Interviewer: The target is a bacterial CRM domain-containing protein: MPLTPKQKQTLKAQAHALHPIVLIGNNGFTDNVKKEIETGLEAHELIKIRMQQTDRESRKETFKMICDTVHAEAIQLVGKVGILYRESARKNKVKK
The starting binder is an antibody Fv: VH: QVQLKESGPGILQPSQTLSLTCSFSGFSESIDESLLSWIRQPSGKGLEWLAHIIGEDLTRYNPSLKSRLKISKDTSNNQVFLKITSVDTADTATYYCVQFYRGYWGQGTSVTVSS VL: DIVLTQSPGSLAVSLGQRATISCRASESLEMLDEYYLHWYQQKPGQPPKLLIYRASTRASGIPDRFSGSGSRTDFTLTINPVEADDVATYYCQQSNKTPYTFGAGTKLEIK
Where do they meet?

Designer: Mainly along the target's helical stretch from Glu57 to Thr69, with nearby loops, the strand from Ala74 to Leu77, and Lys8 and Lys12 on another helix. Every structure and change in binding here is computed, not measured. Numbering is sequential along each chain, and heavy or light marks the antibody's residues.

Interviewer: Estimate how binding changes with leucine in place of heavy Ser34 and arginine in place of heavy His52.

Designer: It is likely much impaired. The serine, in CDR-H1, only grazes target Ser58, and the histidine, in CDR-H2, grazes target Glu61 and Met65. The variant has no reliable placement on the target. Larger side chains may crowd the helix, but neither swap can be blamed individually.

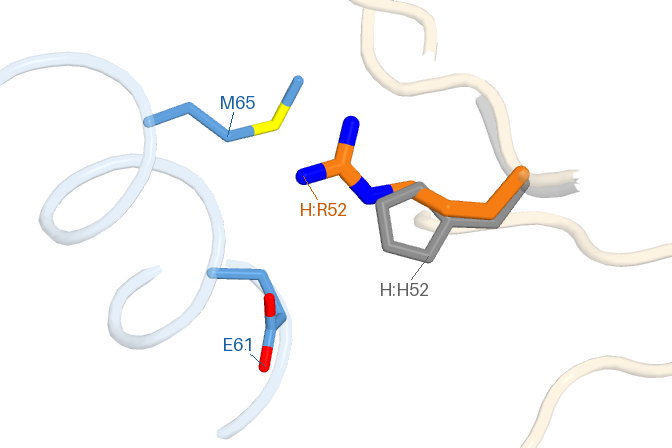
Arginine in place of heavy His52, overlaid on the earlier pose near target Glu61 and Met65, with the old side chain gray, the new orange and target residues blue. In every panel, a dashed line is a polar contact in that particular model; the text goes by what most predictions agree on, which may be fewer bonds.

Interviewer: Would threonine in place of light Asp33 compromise the hold on the target?

Designer: Yes, probably severely. This CDR-L1 aspartate forms a salt bridge with target Lys12. Neutral threonine cannot supply that charge, which may be why the predicted pose becomes uncertain.

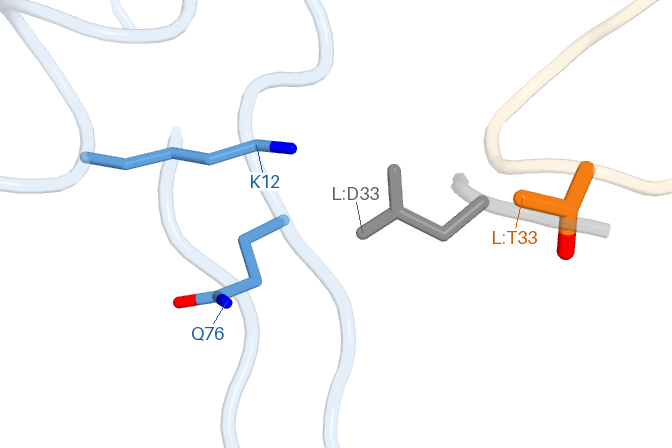
Threonine in place of light Asp33, with target Lys12 and Gln76.

Interviewer: Does histidine in place of light Leu32 compromise recognition?

Designer: Yes, predicted recognition suffers badly. The leucine, also in CDR-L1, nestles against target Phe63, Ala74, Gln76 and Leu77. With histidine, no dependable pose emerges. A polar ring presumably suits this largely hydrophobic patch poorly.

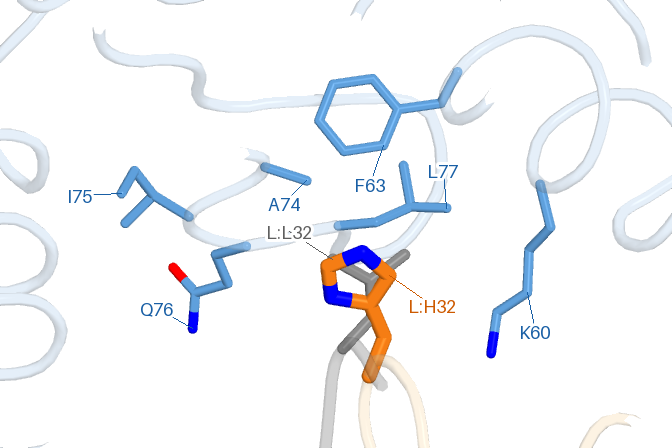
Histidine in place of light Leu32, with target Phe63, Ala74, Gln76 and Leu77.

Interviewer: Tell me plainly whether lysine in place of light Tyr36 helps or harms.

Designer: It is predicted to do great harm. The CDR-L1 tyrosine rests against target Lys60, whereas the variant cannot be placed with confidence. Trading a flat ring for a positive charge beside another lysine plausibly replaces packing with repulsion.

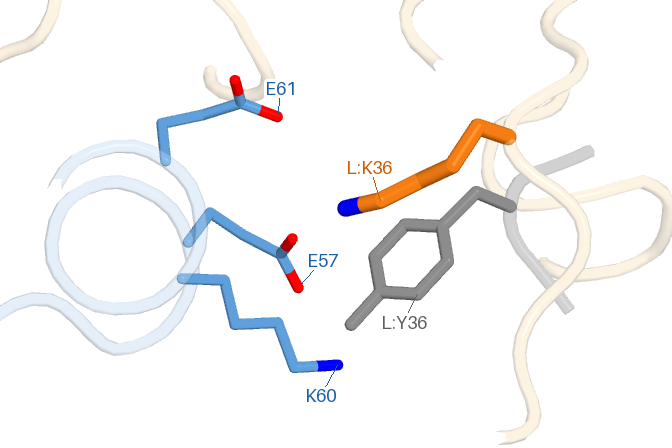
Lysine in place of light Tyr36, with target Glu57, Lys60 and Glu61.

Interviewer: Estimate the effect of arginine in place of light Leu32 with tyrosine in place of light Asn96.

Designer: Binding likely falls sharply. The leucine fills its hydrophobic patch, while the CDR-L3 asparagine just brushes target Lys64. The new pose is unreliable. Burying arginine's charge could be costly, consistent with the histidine result, but the tyrosine may contribute too.

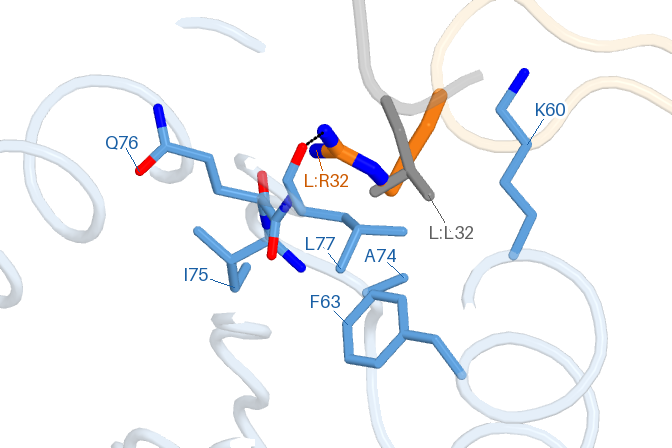
Arginine in place of light Leu32, with target Phe63, Ala74, Gln76 and Leu77.

Interviewer: Would serine in place of light Asp33 and phenylalanine in place of light Tyr36 loosen the hold?

Designer: Yes, likely by a lot, and the pose is again uncertain. Serine lacks the charge that pairs with target Lys12, while phenylalanine keeps the ring that lay against target Lys60 but drops the hydroxyl. I suspect the missing charge, though this pairing cannot clear phenylalanine.

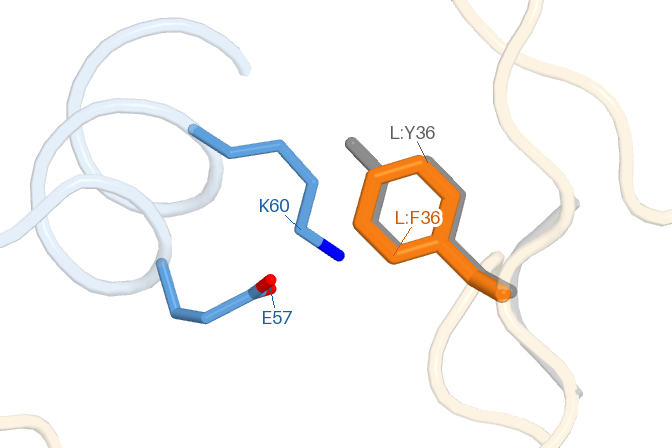
Phenylalanine in place of light Tyr36, overlaid on the earlier pose near target Glu57 and Lys60.

Interviewer: Is recognition compromised by tyrosine in place of light Asp33 and glutamate in place of light Arg54?

Designer: Yes, it is predicted to weaken, with no trustworthy pose. The CDR-L2 arginine bridges to target Glu57, though it also lies near the like-charged target Arg56. Glutamate might ease one repulsion only to create another, and tyrosine gives up the pairing with target Lys12. Their effects cannot be separated.

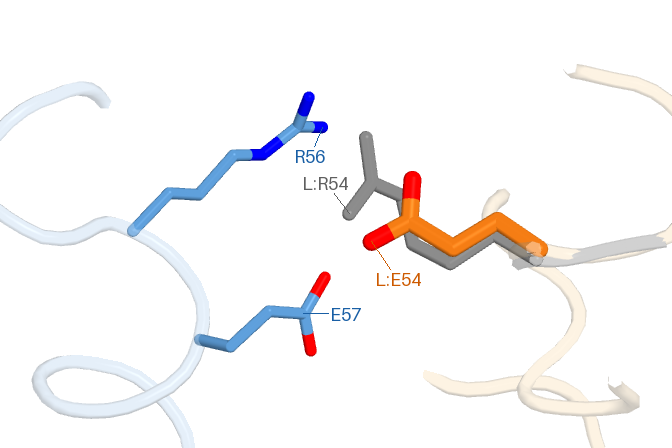
Glutamate in place of light Arg54, overlaid on the earlier pose near target Arg56 and Glu57.

Interviewer: Does asparagine in place of heavy Gly55 help or harm?

Designer: It helps greatly in the prediction, and this variant becomes the current lead. The CDR-H2 glycine makes no lasting contact, whereas asparagine hydrogen-bonds to the backbone of target Phe29. That new anchor seems to outweigh losses elsewhere, including the salt bridge from light Glu34 to target Arg56.

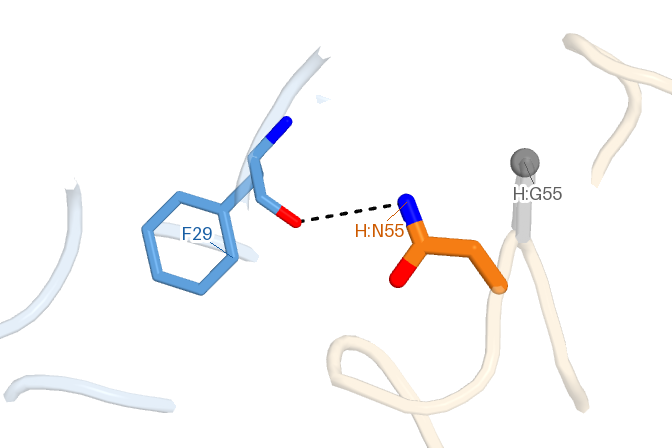
Asparagine in place of heavy Gly55 near target Phe29, with the old binder overlaid on the new pose.

Interviewer: Estimate what phenylalanine in place of heavy Tyr101 does to binding.

Designer: It likely impairs it. In the current lead, this CDR-H3 tyrosine lies against target Glu57, Ser58 and Glu61 and hydrogen-bonds to that serine. Phenylalanine keeps the glutamate contacts but loses the serine, suggesting that a hydroxyl is useful on this polar surface.

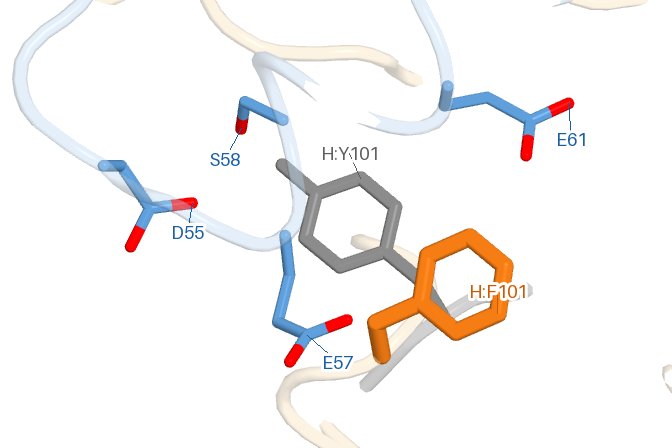
Phenylalanine in place of heavy Tyr101, with target Glu57, Ser58 and Glu61.

Interviewer: Would glutamate in place of heavy Ile54 compromise the hold?

Designer: Unlikely; the hold probably tightens, so the swap joins Asn55 in the current lead. The CDR-H2 isoleucine sits against target Thr62 and Met65. Glutamate gives up the methionine but stays against the threonine and hydrogen-bonds to it, which may explain the gain. Light Ser95 also adds a hydrogen bond to target Lys64.

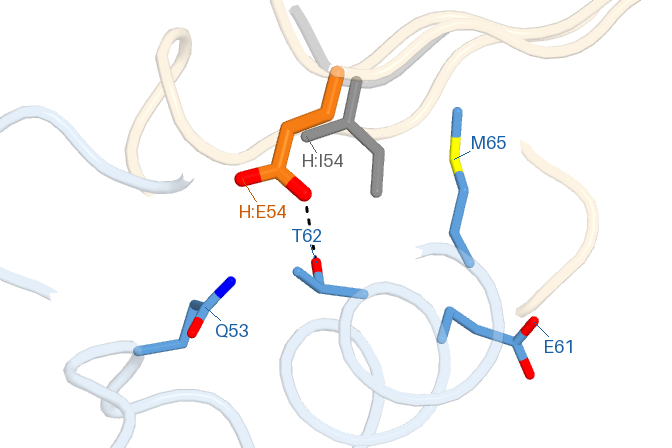
Glutamate in place of heavy Ile54, with target Thr62 and Met65.

Interviewer: Does recognition suffer with isoleucine in place of light Leu32 and threonine in place of light Ser95?

Designer: Yes, predicted recognition declines. Isoleucine keeps leucine's neighbours and adds target Lys60, while threonine, in CDR-L3, preserves the hydrogen bonding to target Lys64. These contacts don't explain the decline or show which swap is responsible.

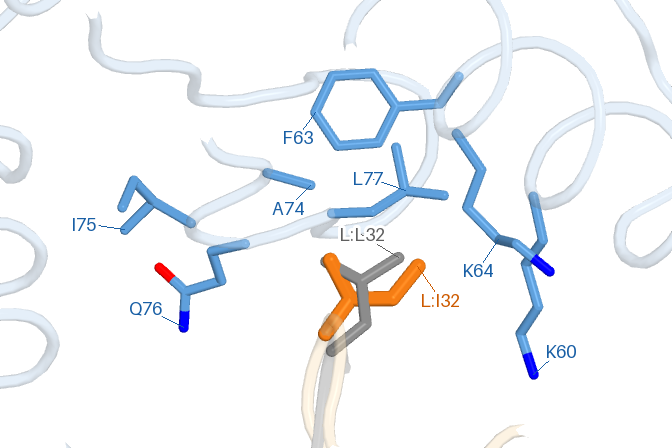
Isoleucine in place of light Leu32, with target Lys60, Phe63, Ala74, Gln76 and Leu77.

Interviewer: Tell me plainly how tryptophan in place of heavy Tyr101 fares.

Designer: It harms predicted binding. Tryptophan touches target Glu57, Ser58 and Glu61 just as tyrosine does, so the contacts offer no clear cause. Like phenylalanine, it is a bulky ring without a hydroxyl, which may suit this polar spot less.

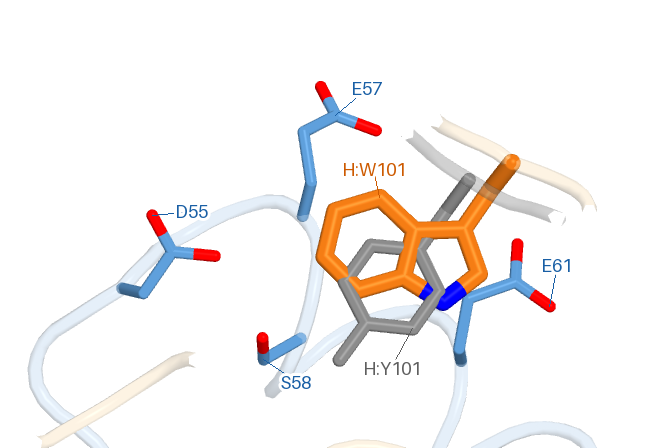
Tryptophan in place of heavy Tyr101, with target Glu57, Ser58 and Glu61.

Interviewer: Estimate whether asparagine in place of heavy Leu58 improves, impairs or maintains binding.

Designer: It likely impairs it greatly. Both side chains reach from CDR-H2 to target Phe29 and Met65, but an amide is a poor partner for those nonpolar groups. Heavy Asn55 also loses its backbone hydrogen bond and heavy Glu54 its packing on target Thr62, so the loop may sit less well.

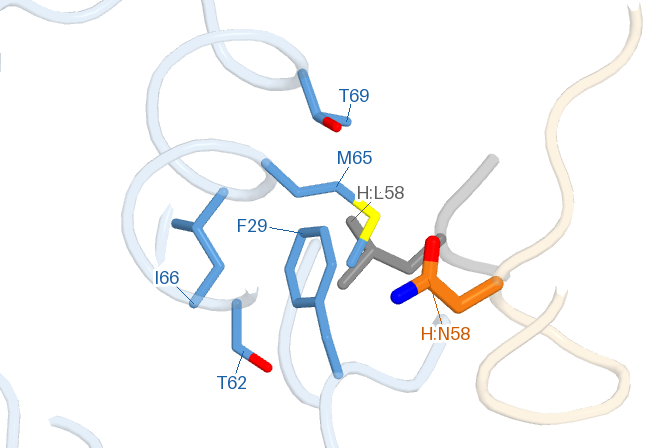
Asparagine in place of heavy Leu58, with target Phe29 and Met65.

Interviewer: Would isoleucine in place of heavy Leu58 compromise the hold?

Designer: Yes, probably severely. Isoleucine keeps target Phe29 but loses Met65, and heavy Asp57 no longer hydrogen-bonds to the backbone of target Asp31. Since isoleucine is just as hydrophobic, leucine's shape appears to matter as well as its chemistry.

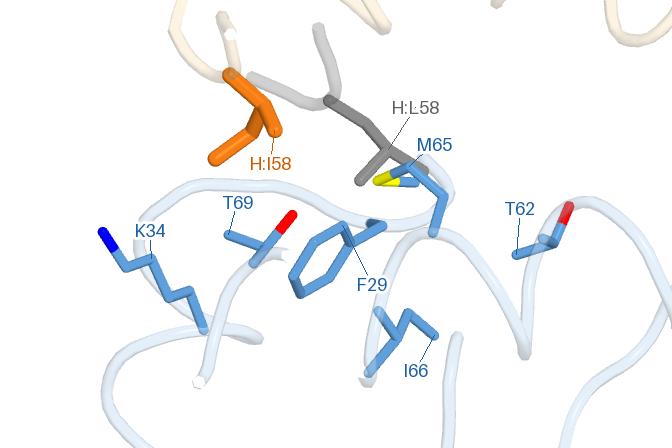
Isoleucine in place of heavy Leu58, with target Phe29 and Met65.

Interviewer: Does serine in place of heavy Tyr101 compromise recognition?

Designer: No, predicted recognition is about the same, and the current lead keeps tyrosine. Serine loses the packing against target Glu61, but still touches target Glu57 and Ser58 and hydrogen-bonds to the latter. Beside the phenylalanine and tryptophan results, this suggests a hydroxyl matters more than a ring.

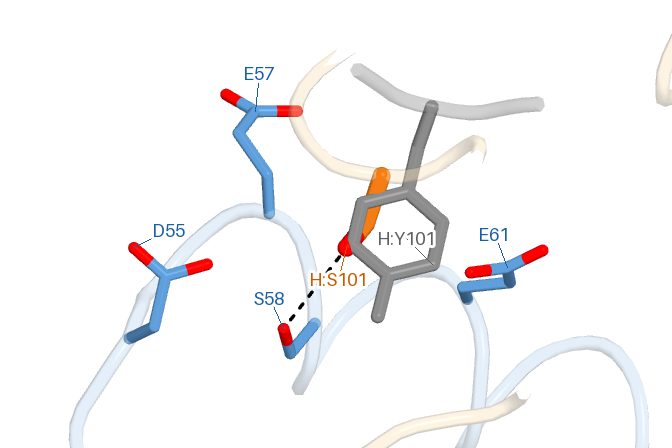
Serine in place of heavy Tyr101, with target Glu57, Ser58 and Glu61.

Interviewer: Do isoleucine in place of heavy Leu35 and leucine in place of heavy Glu54 help or harm?

Designer: Together they are predicted to help, and both enter the current lead. In CDR-H1, isoleucine keeps the contact with target Glu61 and adds Met65. Leucine gives up the hydrogen bond to target Thr62 and makes only glancing contacts, while heavy Leu58 and Arg60 now reach target Thr69. Better packing along the helix may be the reason, but neither swap can take sole credit.

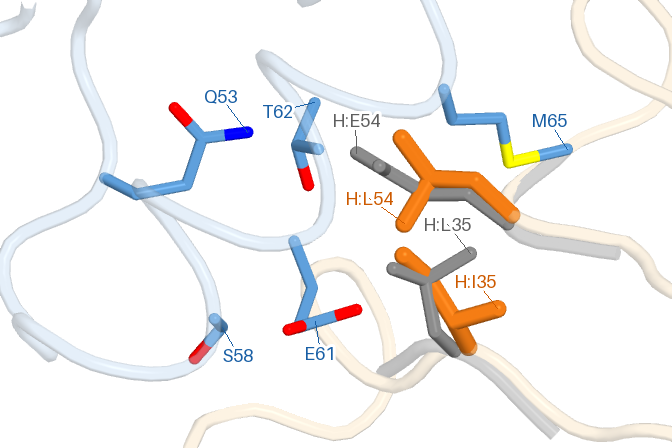
Isoleucine in place of heavy Leu35 and leucine in place of heavy Glu54, with target Glu61, Thr62 and Met65.

Interviewer: Estimate the effect of tryptophan in place of heavy Tyr101 with valine in place of light Tyr36.

Designer: Binding is likely much impaired. Tryptophan hydrogen-bonds to the backbone of target Glu57 but loses Ser58 and Glu61. Light Tyr36 lies against target Lys64 in the current lead, whereas the smaller valine merely skims target Lys60. Heavy Asp57 also lets go of target Thr30 and Asp31. Tryptophan was unfavorable alone in an earlier lead, so valine's share is unclear.

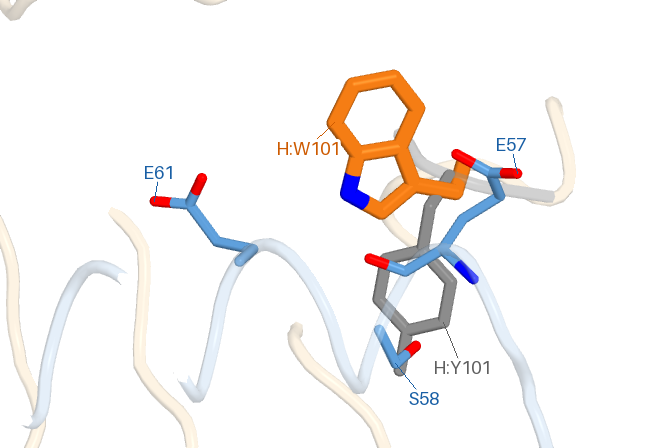
Tryptophan in place of heavy Tyr101 near target Glu57, Ser58 and Glu61, with the old binder overlaid on the new pose.

Interviewer: Would tyrosine in place of light Glu30 compromise the hold?

Designer: Yes, it would likely loosen it. This CDR-L1 glutamate forms a salt bridge with target Lys8, which tyrosine hardly reaches. Added packing elsewhere apparently fails to make up for the lost charge pair.

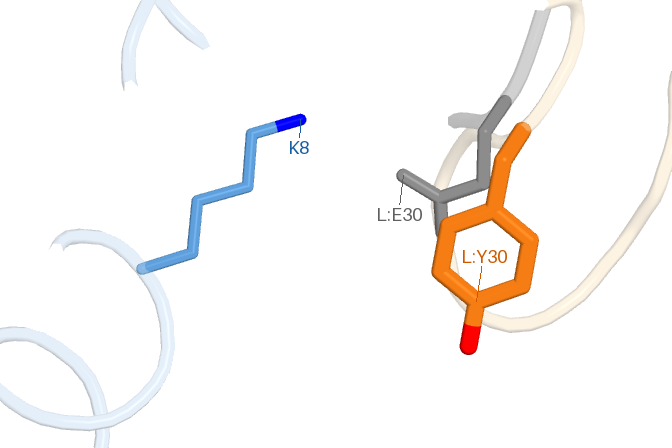
Tyrosine in place of light Glu30, with target Lys8.

Interviewer: Which design comes out best overall?

Designer: The one carrying heavy Ile35, Leu54 and Asn55, with the light chain unchanged. It is predicted to bind far better than the start, with a confidently modelled interface.
Its sequences are: VH: QVQLKESGPGILQPSQTLSLTCSFSGFSESIDESILSWIRQPSGKGLEWLAHILNEDLTRYNPSLKSRLKISKDTSNNQVFLKITSVDTADTATYYCVQFYRGYWGQGTSVTVSS VL: DIVLTQSPGSLAVSLGQRATISCRASESLEMLDEYYLHWYQQKPGQPPKLLIYRASTRASGIPDRFSGSGSRTDFTLTINPVEADDVATYYCQQSNKTPYTFGAGTKLEIK

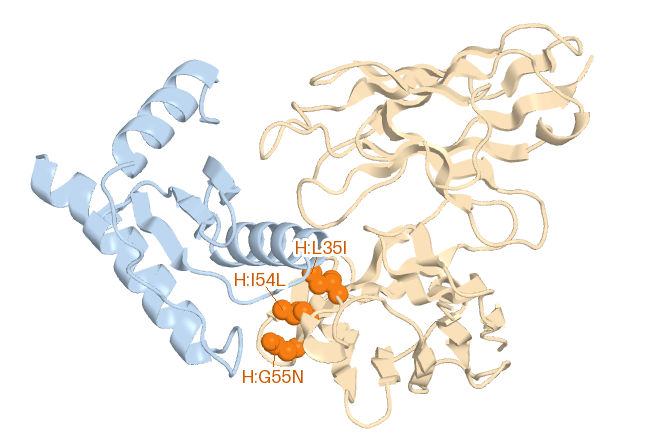
The final complex, with the target pale blue, the binder pale orange and side chains that differ from the start as orange spheres.

Interviewer: What does this target want from a binder?

Designer: The predictions favor well-fitted hydrophobic side chains in two places: light Leu32 against target Phe63 and Ala74, and heavy Leu58 against target Phe29 and Met65, with heavy Ile35 also touching that methionine. They favor acids at light 30 and 33, facing target Lys8 and Lys12, and asparagine at heavy 55 to reach the backbone of target Phe29.

Heavy 101 seems to prefer a hydroxyl, from tyrosine or serine, while heavy 54 accepts different chemistries. Light Tyr36 looks best retained. The final model also pairs heavy Arg60, heavy Arg102 and light Arg54 with target Asp68, Asp55 and Glu57, though none is varied alone.

The predictions argue against neutralizing those light-chain acids, putting lysine at light 36, placing rings without a hydroxyl at heavy 101, or making light 32 or heavy 58 polar. At heavy 58, even isoleucine is a poor substitute for leucine.